Engineer: The target is a DUF86 domain-containing protein from Coriobacteriia: MNAKRDDLSRLQEIHDIILQTKRQLRALEFTRSRFCDPDNDEDDLIAEGIMNRVLRVTEEVGRLSDEVSQRYGFEKHAVLGVRNRLAHAYGDVDREIIWAVIEHDFDELLASCALYCEDNGLDLE

The starting minibinder is: DAREELEEFLRTLDEETARAVRIRFDRLGRSGSPRVYAVKVRLFIDSVREGKAESFIEELKAEAAQ

Folding the sequences together gives this model.
């Protein structure tokens, strides 16, 4: 098992999900209010899909090696807290918390990915 | 210097928020690399200026109260 290759695959997935989600939110002009308080079935379904994107990102971050997480500032304990809220409060999840992850934590994760790539001579596309 | 930049920015915030932010970033500075610290300082400042930091600040305040 090559832990470095496993971490790279996880970082690739994290990066791809975040960028895809940001592109889709921008294309749909999907706002905080539409996410947190949808007033139609289409927006509610889209919001559920976005929550799944956050869940997938938190799962991949949680699987990173401790070395990579500590060295590059992936906050595994904070990420697991978000994941646990999604899993334990299903149906009652606080969408404001999830939106804050999208608006703030996604950028921190992308920055951590970029620092890893700089050190290893890689480019995540 | 990212540490000086953060302290200058914290002076523009209320005392409770500044204290909570300082607790988190002091911990980060002790355990993380200087590059990670600098990047997170920049992202935090940008998120506050863009009005995106409210939930994050509330979590930091709860963390500091423990």
């Amino acid at each position: 098992m090559n832990a470095k290759r496993d971490d790279l695959s996880r970082l690739q997935e994290i990066h791809d999900i975040i960028l895809q989600t940001k592109r889709q939110l921008r294309a749909l002009e999907f706002t905080r209010s539409r996410f947190c308080d949808p007033d139609n079935d289409e927006d509610d379904l889209i919001a559920e899909g976005i929550m799944n994107r956050v869940l997938r990102v938190t799962e991949e971050v949680g699987r990173l090696s401790d070395e990579v997480s500590q060295r590059y500032g992936f906050e595994k304990h904070a990420v697991l807290g978000v994941r646990n809220r999604l899993a334990h409060a299903y149906g009652d999840v606080d969408r404001e918390i999830i939106w804050a992850v999208i608006e703030h934590d996604f950028d921190e994760l992308l920055a951590s990915c970029a620092l890893y790539c700089e050190d290893n001579g890689l480019d995540l596309e | 210097d990212a540490r000086e930049e953060l302290e200058e920015f914290l002076r523009t915030l209320d005392e409770e928020t500044a204290r909570a932010v300082r607790i988190r970033f002091d911990r980060l500075g002790r355990s993380g690399s200087p590059r990670v610290y600098a990047v997170k300082v920049r992202l935090f400042i940008d998120s506050v200026r863009e009005g995106k930091a409210e939930s994050f600040i509330e979590e930091l305040k709860a963390e500091a109260a423990q």

Analyst: Each effect reflects how a model rates a predicted interface, so structures and outcomes alike are computed, not measured.

Engineer: Leu43, in the binder's third helix, rests against target Asp107 and Glu108. What does Leu43Asp do?

Analyst: It is predicted to weaken binding, and no reliable pose emerges. The likely cause is repulsion between the new aspartate and those two acidic residues.

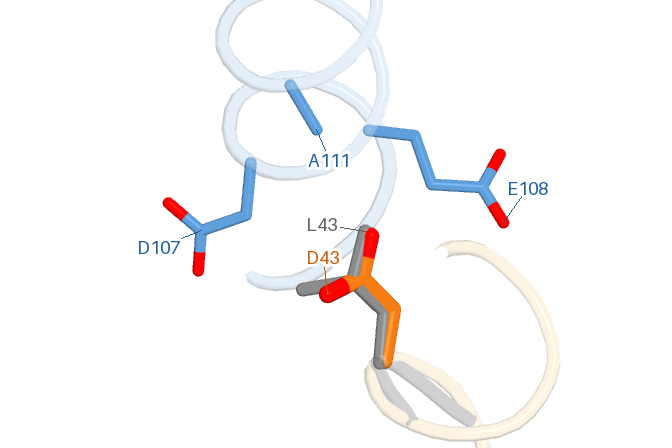
Leu43Asp overlaid on the baseline pose, with the old side chain gray, the new one orange, and target Asp107, Glu108 and Ala111 blue. In every panel, a dashed line is a polar contact in that particular model; some don't hold up in repeat predictions, and the text doesn't count them.

Engineer: What about Lys40Glu/Phe56Glu? Lys40, in helix 3, hydrogen-bonds to the target's Gly73 backbone and forms a salt bridge with its Glu108. Phe56, in helix 4, lies against target His104.

Analyst: The pair is computed to be unfavorable, leaving the binder's placement uncertain. Adding two acids near an acidic surface probably hurts, though their effects cannot be separated.

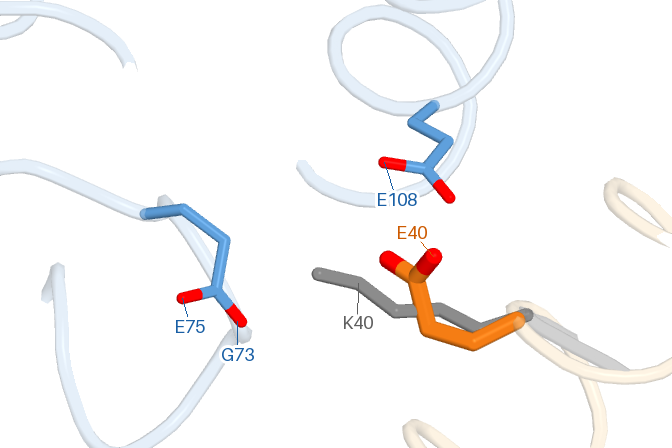
Lys40Glu on the baseline pose, with target Gly73, Glu75 and Glu108.

Engineer: And Arg35Ser/Ser55Lys? Arg35, in helix 3, touches target Leu115 and pairs with Glu118 and Asp119. Ser55, in helix 4, grazes target Glu96 and Ala100.

Analyst: Predicted affinity is lower, with no dependable pose. Losing the arginine's salt bridges is a plausible cause, but the lysine may contribute.

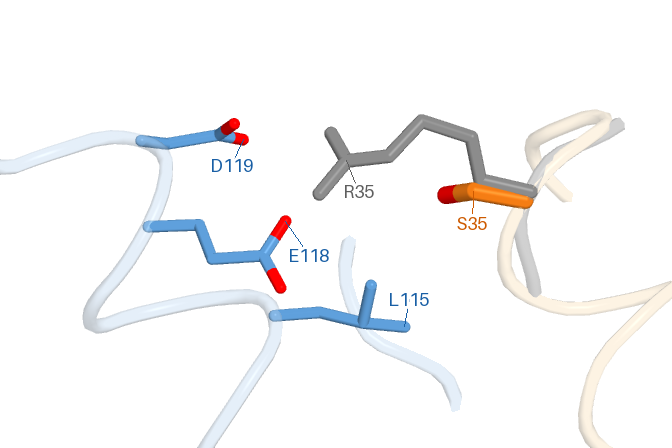
Arg35Ser on the baseline pose, with target Leu115, Glu118 and Asp119.

Engineer: Lys52, in a binder loop, leans on target Glu103. How does Lys52Ile fare?

Analyst: It is predicted to be deleterious, and the complex is not confidently modelled. A branched hydrocarbon may be a poor neighbor for glutamate.

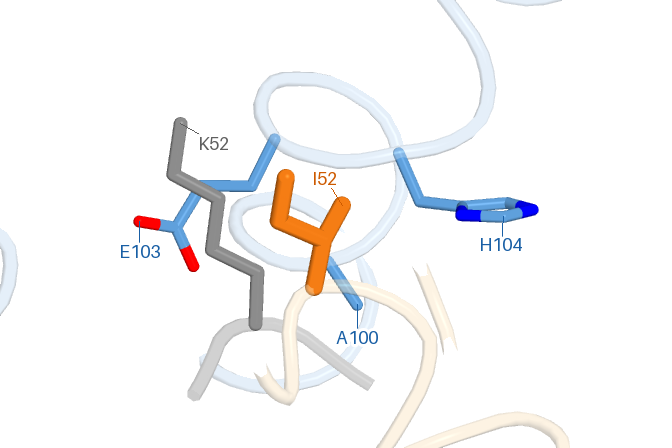
Lys52Ile on the baseline pose, with target Ala100, Glu103 and His104.

Engineer: And Lys52Tyr, at that same contact with target Glu103?

Analyst: It is predicted to weaken binding. There is no trustworthy pose to inspect, but tyrosine may be too bulky here.

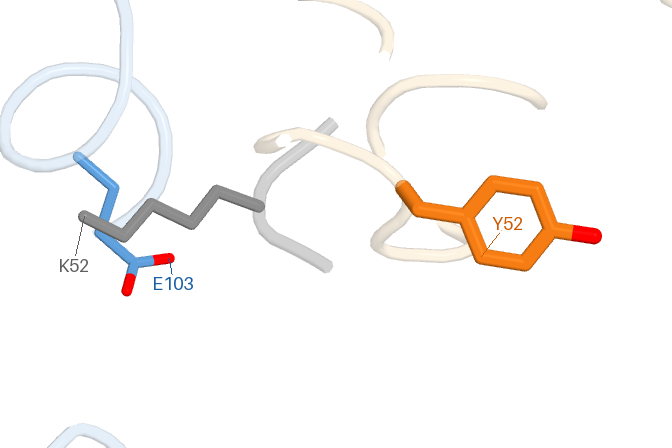
Lys52Tyr on the baseline pose, with target Glu103.

Engineer: What does Lys52His do beside target Glu103?

Analyst: It is predicted to strengthen binding and becomes the baseline. His52 only brushes that glutamate. Binder Ser55 settles against target Ala100, while binder Ser47 loses its hydrogen bond to target His104. A compact polar residue may suit the loop, but these contacts do not clearly explain the gain.

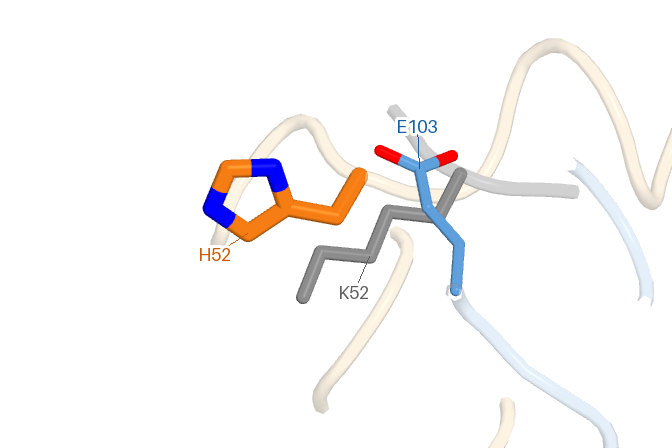
Lys52His beside target Glu103.

Engineer: In this baseline, Arg35 still forms salt bridges with target Glu118 and Asp119. What happens with Arg35Met?

Analyst: Predicted affinity is far lower, and the binder has no reliable placement. Methionine is long but uncharged, which suggests that the arginine's charge matters here.

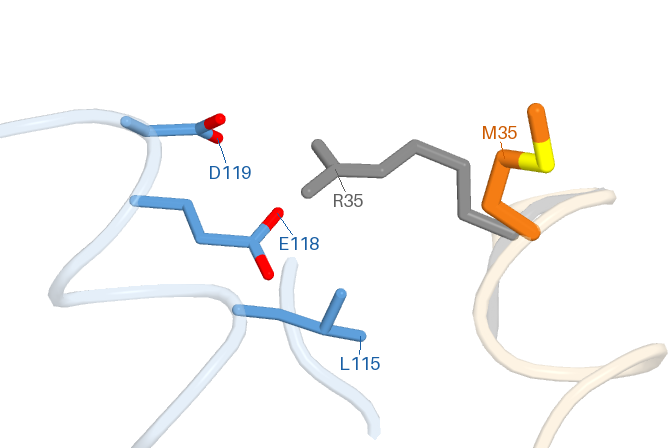
Arg35Met on the baseline pose, with target Leu115, Glu118 and Asp119.

Engineer: Binder Gly32 sits in a loop and makes no consistent target contact. What about Gly32Phe?

Analyst: It is computed to be strongly favorable and is carried forward. The ring lies against target Gln70, Gly73 and Glu75. Elsewhere, binder Val39 meets target Leu115, and binder Glu54 gains contact with target Arg32 and a backbone hydrogen bond to target Glu103. The ring probably covers unused surface and steadies the wider interface.

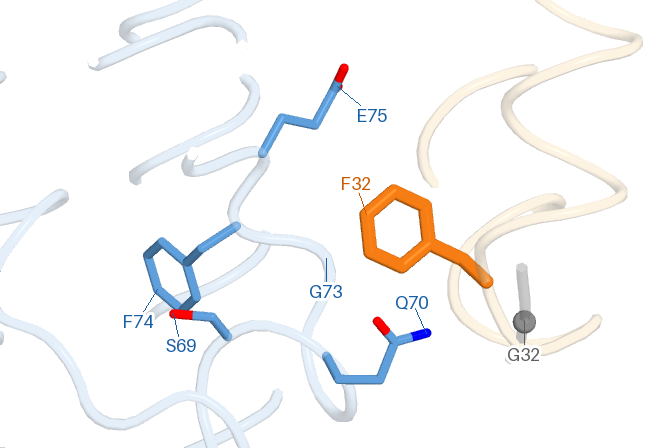
Gly32Phe with target Ser69, Gln70, Gly73, Phe74 and Glu75.

Engineer: Ala53, in the binder's fourth helix, just reaches target Glu103. What does Ala53His do?

Analyst: It is predicted to be neutral, so alanine stays. Histidine makes the same marginal contact and apparently adds nothing.

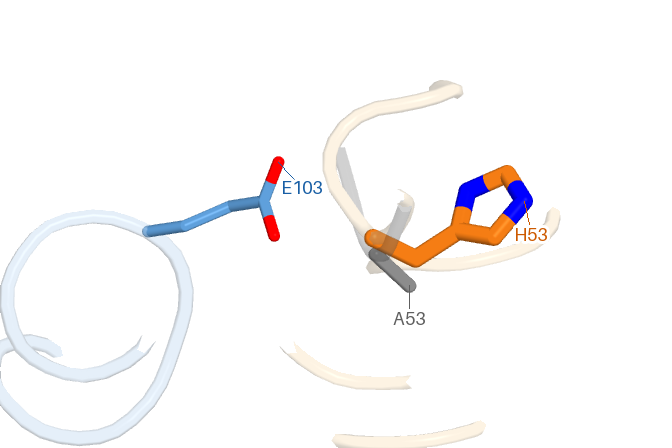
Ala53His beside target Glu103.

Engineer: Lys40 now pairs with both Glu75 and Glu108 of the target, while touching its Gly73 and hydrogen-bonding to that backbone. How does Lys40Leu fare?

Analyst: It is predicted to weaken binding greatly, with no credible pose. Leucine's side chain can supply neither the salt bridges nor the hydrogen bond, which likely explains the loss.

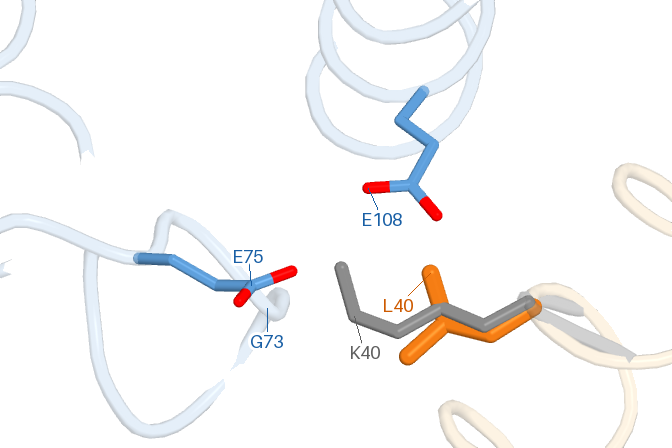
Lys40Leu on the baseline pose, with target Gly73, Glu75 and Glu108.

Engineer: And Lys40Ser/Phe56Met? That changes the same lysine, plus Phe56, which contacts target His104 and bonds through its own backbone to target Glu103.

Analyst: This round is computed to be strongly unfavorable, and the pose is uncertain. Losing the lysine could be enough, judging by Lys40Leu, but methionine's part is not isolated.

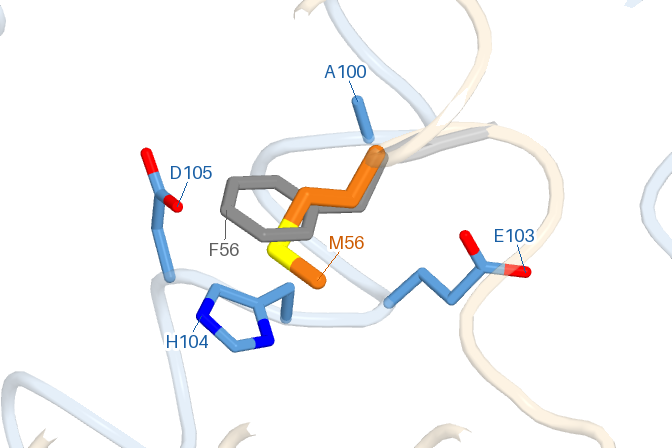
Phe56Met on the baseline pose, with target Ala100, Glu103, His104 and Asp105.

Engineer: What about Val36Leu/Glu54Lys? Val36, in helix 3, sits against target Tyr72 and Gly73. Glu54, in helix 4, has a salt bridge with target Arg32 and a backbone bond to target Glu103.

Analyst: Predicted affinity is much lower. Leu36 keeps the same partners, and Lys54 keeps the backbone bond but brings a positive charge beside target Arg32. Packing is also lost between binder Val39 and target Leu115, and between binder Lys40 and target Gly73. Repulsion is a likely cause, and the larger leucine may also nudge helix 3.

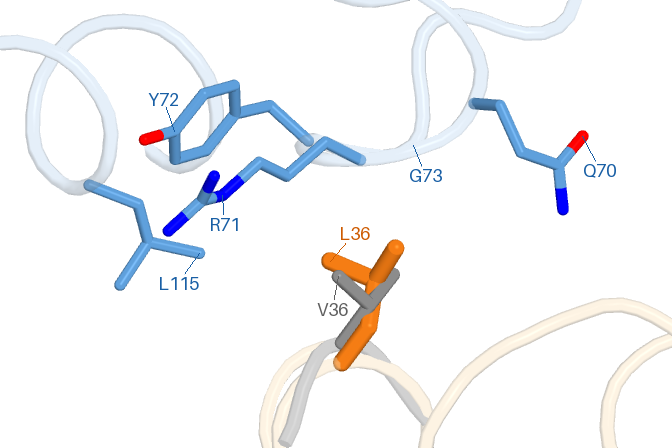
Val36Leu with target Gln70, Arg71, Tyr72, Gly73 and Leu115.

Engineer: Binder Phe32 covers target Gln70, Gly73 and Glu75. What does Phe32Val do?

Analyst: It is predicted to be highly deleterious. The pose shifts, and valine meets target Arg71 instead. Binder Ser31 rearranges its contact with target Gln70, and binder Arg24 reaches target Glu75. Meanwhile, binder Lys40 loses its bridge to that glutamate, and binder Val36 leaves target Gly73. Valine seems too small to replace the ring.

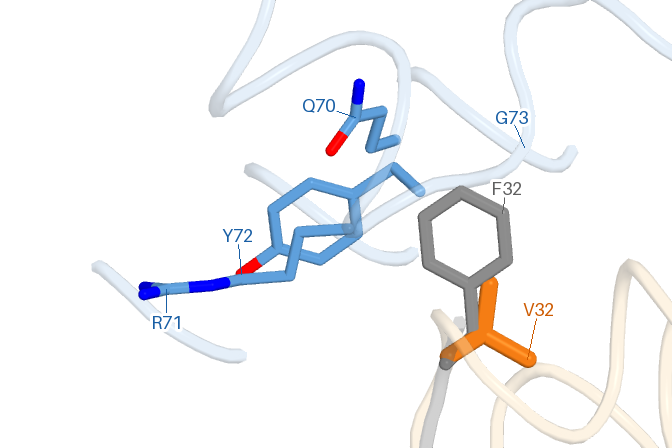
Phe32Val with the old binder overlaid on the new pose, beside target Gln70, Arg71, Tyr72 and Gly73.

Engineer: And Phe32Leu/Leu43Ala, changing that ring along with the leucine against target Asp107 and Glu108?

Analyst: Together they are predicted to weaken binding sharply. Leu32 merely grazes target Gly73, and Ala43 hardly reaches target His104 and Glu108. Binder Ser47 regains its bond to target His104, but binder Val36 loses target Gly73. Both smaller side chains probably give up useful packing, in unknown shares.

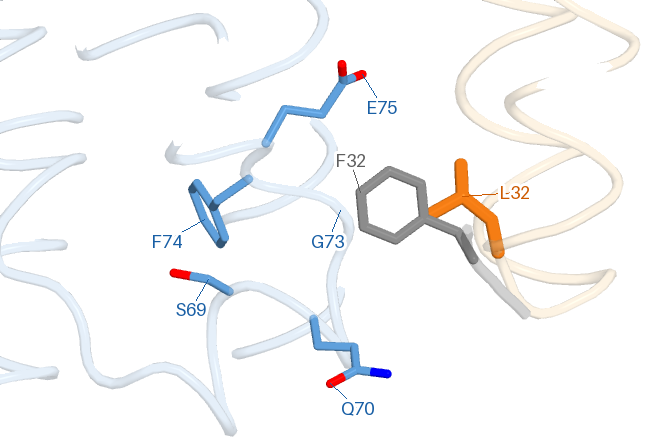
Phe32Leu with target Ser69, Gln70, Gly73, Phe74 and Glu75.

Engineer: Starting from those same two sets of contacts, how does Phe32Tyr/Leu43Gln fare?

Analyst: It is computed to be very unfavorable, without a convincing pose. Both mutations add polar groups that may be costly to bury, and either could be responsible.

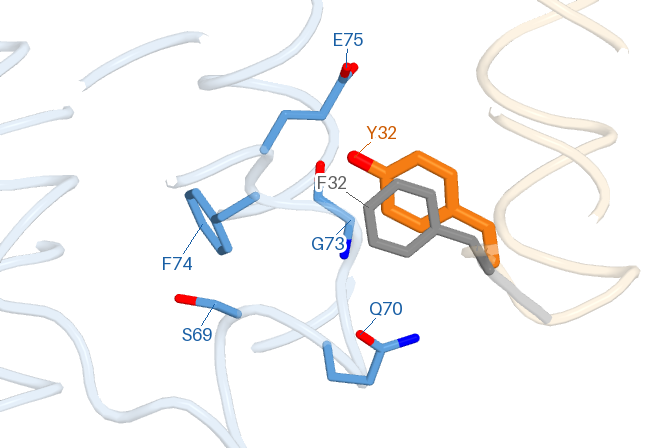
Phe32Tyr on the baseline pose, with target Ser69, Gln70, Gly73, Phe74 and Glu75.

Engineer: What about Ser31Glu/His52Glu? Ser31, in helix 2, hydrogen-bonds through its backbone to target Gln70, and His52 brushes target Glu103.

Analyst: Predicted affinity is far lower. Glu31 holds no steady contact, while Glu52 stays just within reach of target Glu103. The lost bond and the added negative charge near an acidic surface could both contribute.

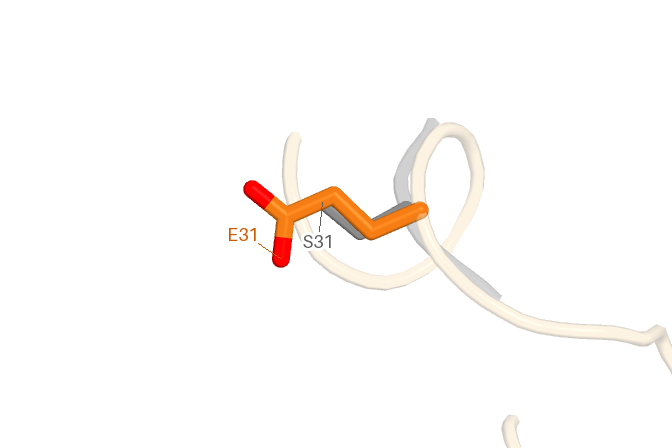
Ser31Glu, with no target residue close enough to be drawn.

Engineer: Phe56 has its contact with target His104 and its backbone bond to target Glu103. What does Phe56Tyr do?

Analyst: Predicted affinity is about the same, and the baseline stands. Tyrosine keeps both interactions, so its hydroxyl appears to matter little.

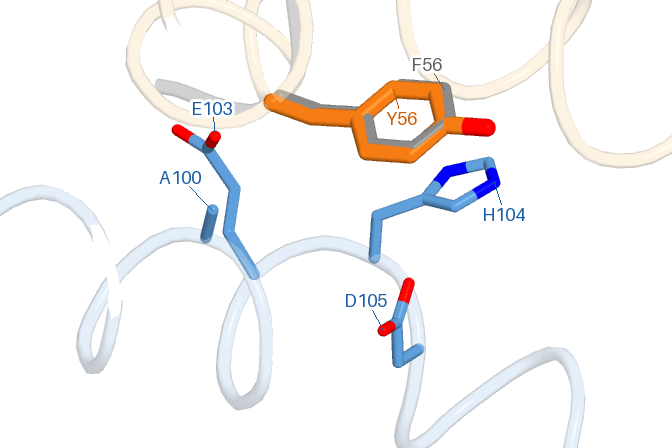
Phe56Tyr with target Ala100, Glu103, His104 and Asp105.

Engineer: And Phe56Asn/Glu59Val? Besides that phenylalanine, it changes Glu59 in helix 4, which rests on target Ile97 and Ala100.

Analyst: The pair is predicted to be beneficial and joins the baseline. Asn56 keeps both of the phenylalanine's interactions, Val59 touches target Ile97, and binder Arg24 gains salt bridges with target Glu75 and Glu108. Valine may suit the nonpolar isoleucine better while removing a negative charge, but neither mutation can be credited alone.

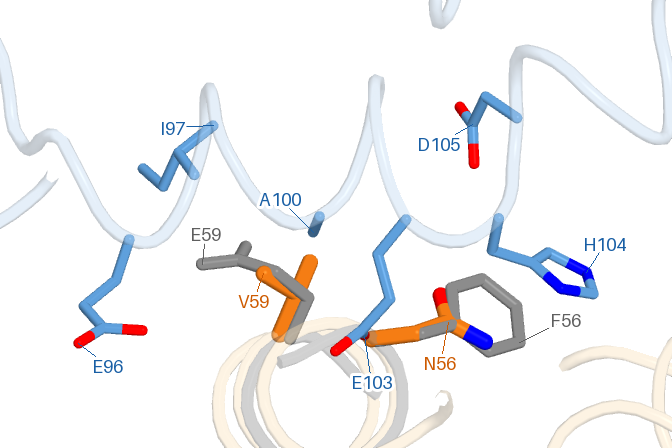
Phe56Asn/Glu59Val with target Glu96, Ile97, Ala100, Glu103, His104 and Asp105.

Engineer: His52 still lightly touches target Glu103. How does His52Asn fare?

Analyst: It is predicted to be neutral, so histidine remains. Asparagine makes the same faint contact, consistent with this loop accepting a compact, uncharged polar residue.

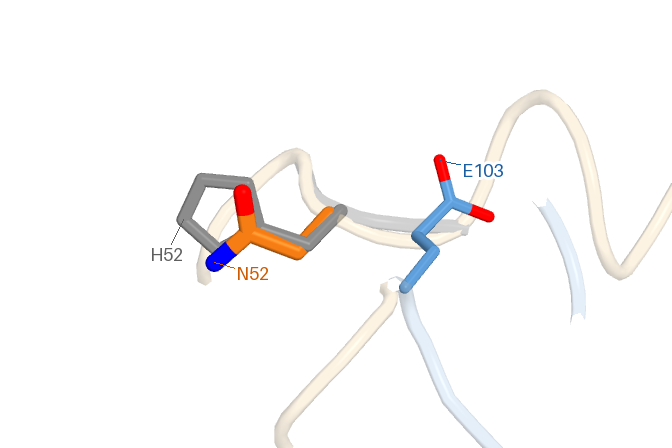
His52Asn beside target Glu103.

Engineer: Which design ranks best overall?

Analyst: The one carrying Gly32Phe/Lys52His/Phe56Asn/Glu59Val, with a confidently modelled interface and far higher predicted affinity than the start. Its sequence is: DAREELEEFLRTLDEETARAVRIRFDRLGRSFSPRVYAVKVRLFIDSVREGHAESNIEVLKAEAAQ

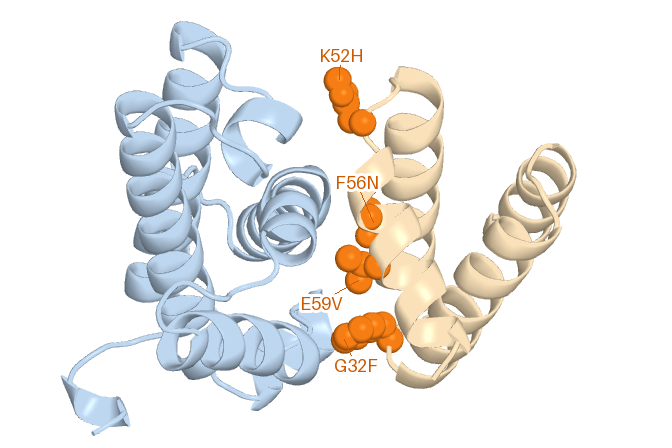
The final complex, with the target pale blue, the binder pale orange, and side chains that differ from the start as orange spheres.

Engineer: What does this target want from a binder?

Analyst: The predictions favor positive side chains facing its acidic patches: binder Arg35 at target Glu118 and Asp119, and binder Lys40, joined by Arg24, at target Glu75 and Glu108. The charges reverse at target Arg32, which pairs with binder Glu54.

For packing, they favor phenylalanine at binder position 32, over target Gln70, Gly73 and Glu75, and leucine at 43, against target Asp107 and Glu108. Binder valines at 36, 39 and 59 add nonpolar contacts. Position 52 does best with histidine or asparagine, while 56 accepts phenylalanine, tyrosine or, at least alongside Val59, asparagine.

They argue against removing the binder's charge at 35 or 40, shrinking its residue 32, or placing aspartate at 43 or isoleucine or tyrosine at 52. Lysine at 54 and added glutamates near the acidic patches also look unfavorable, though that evidence comes only from paired mutations.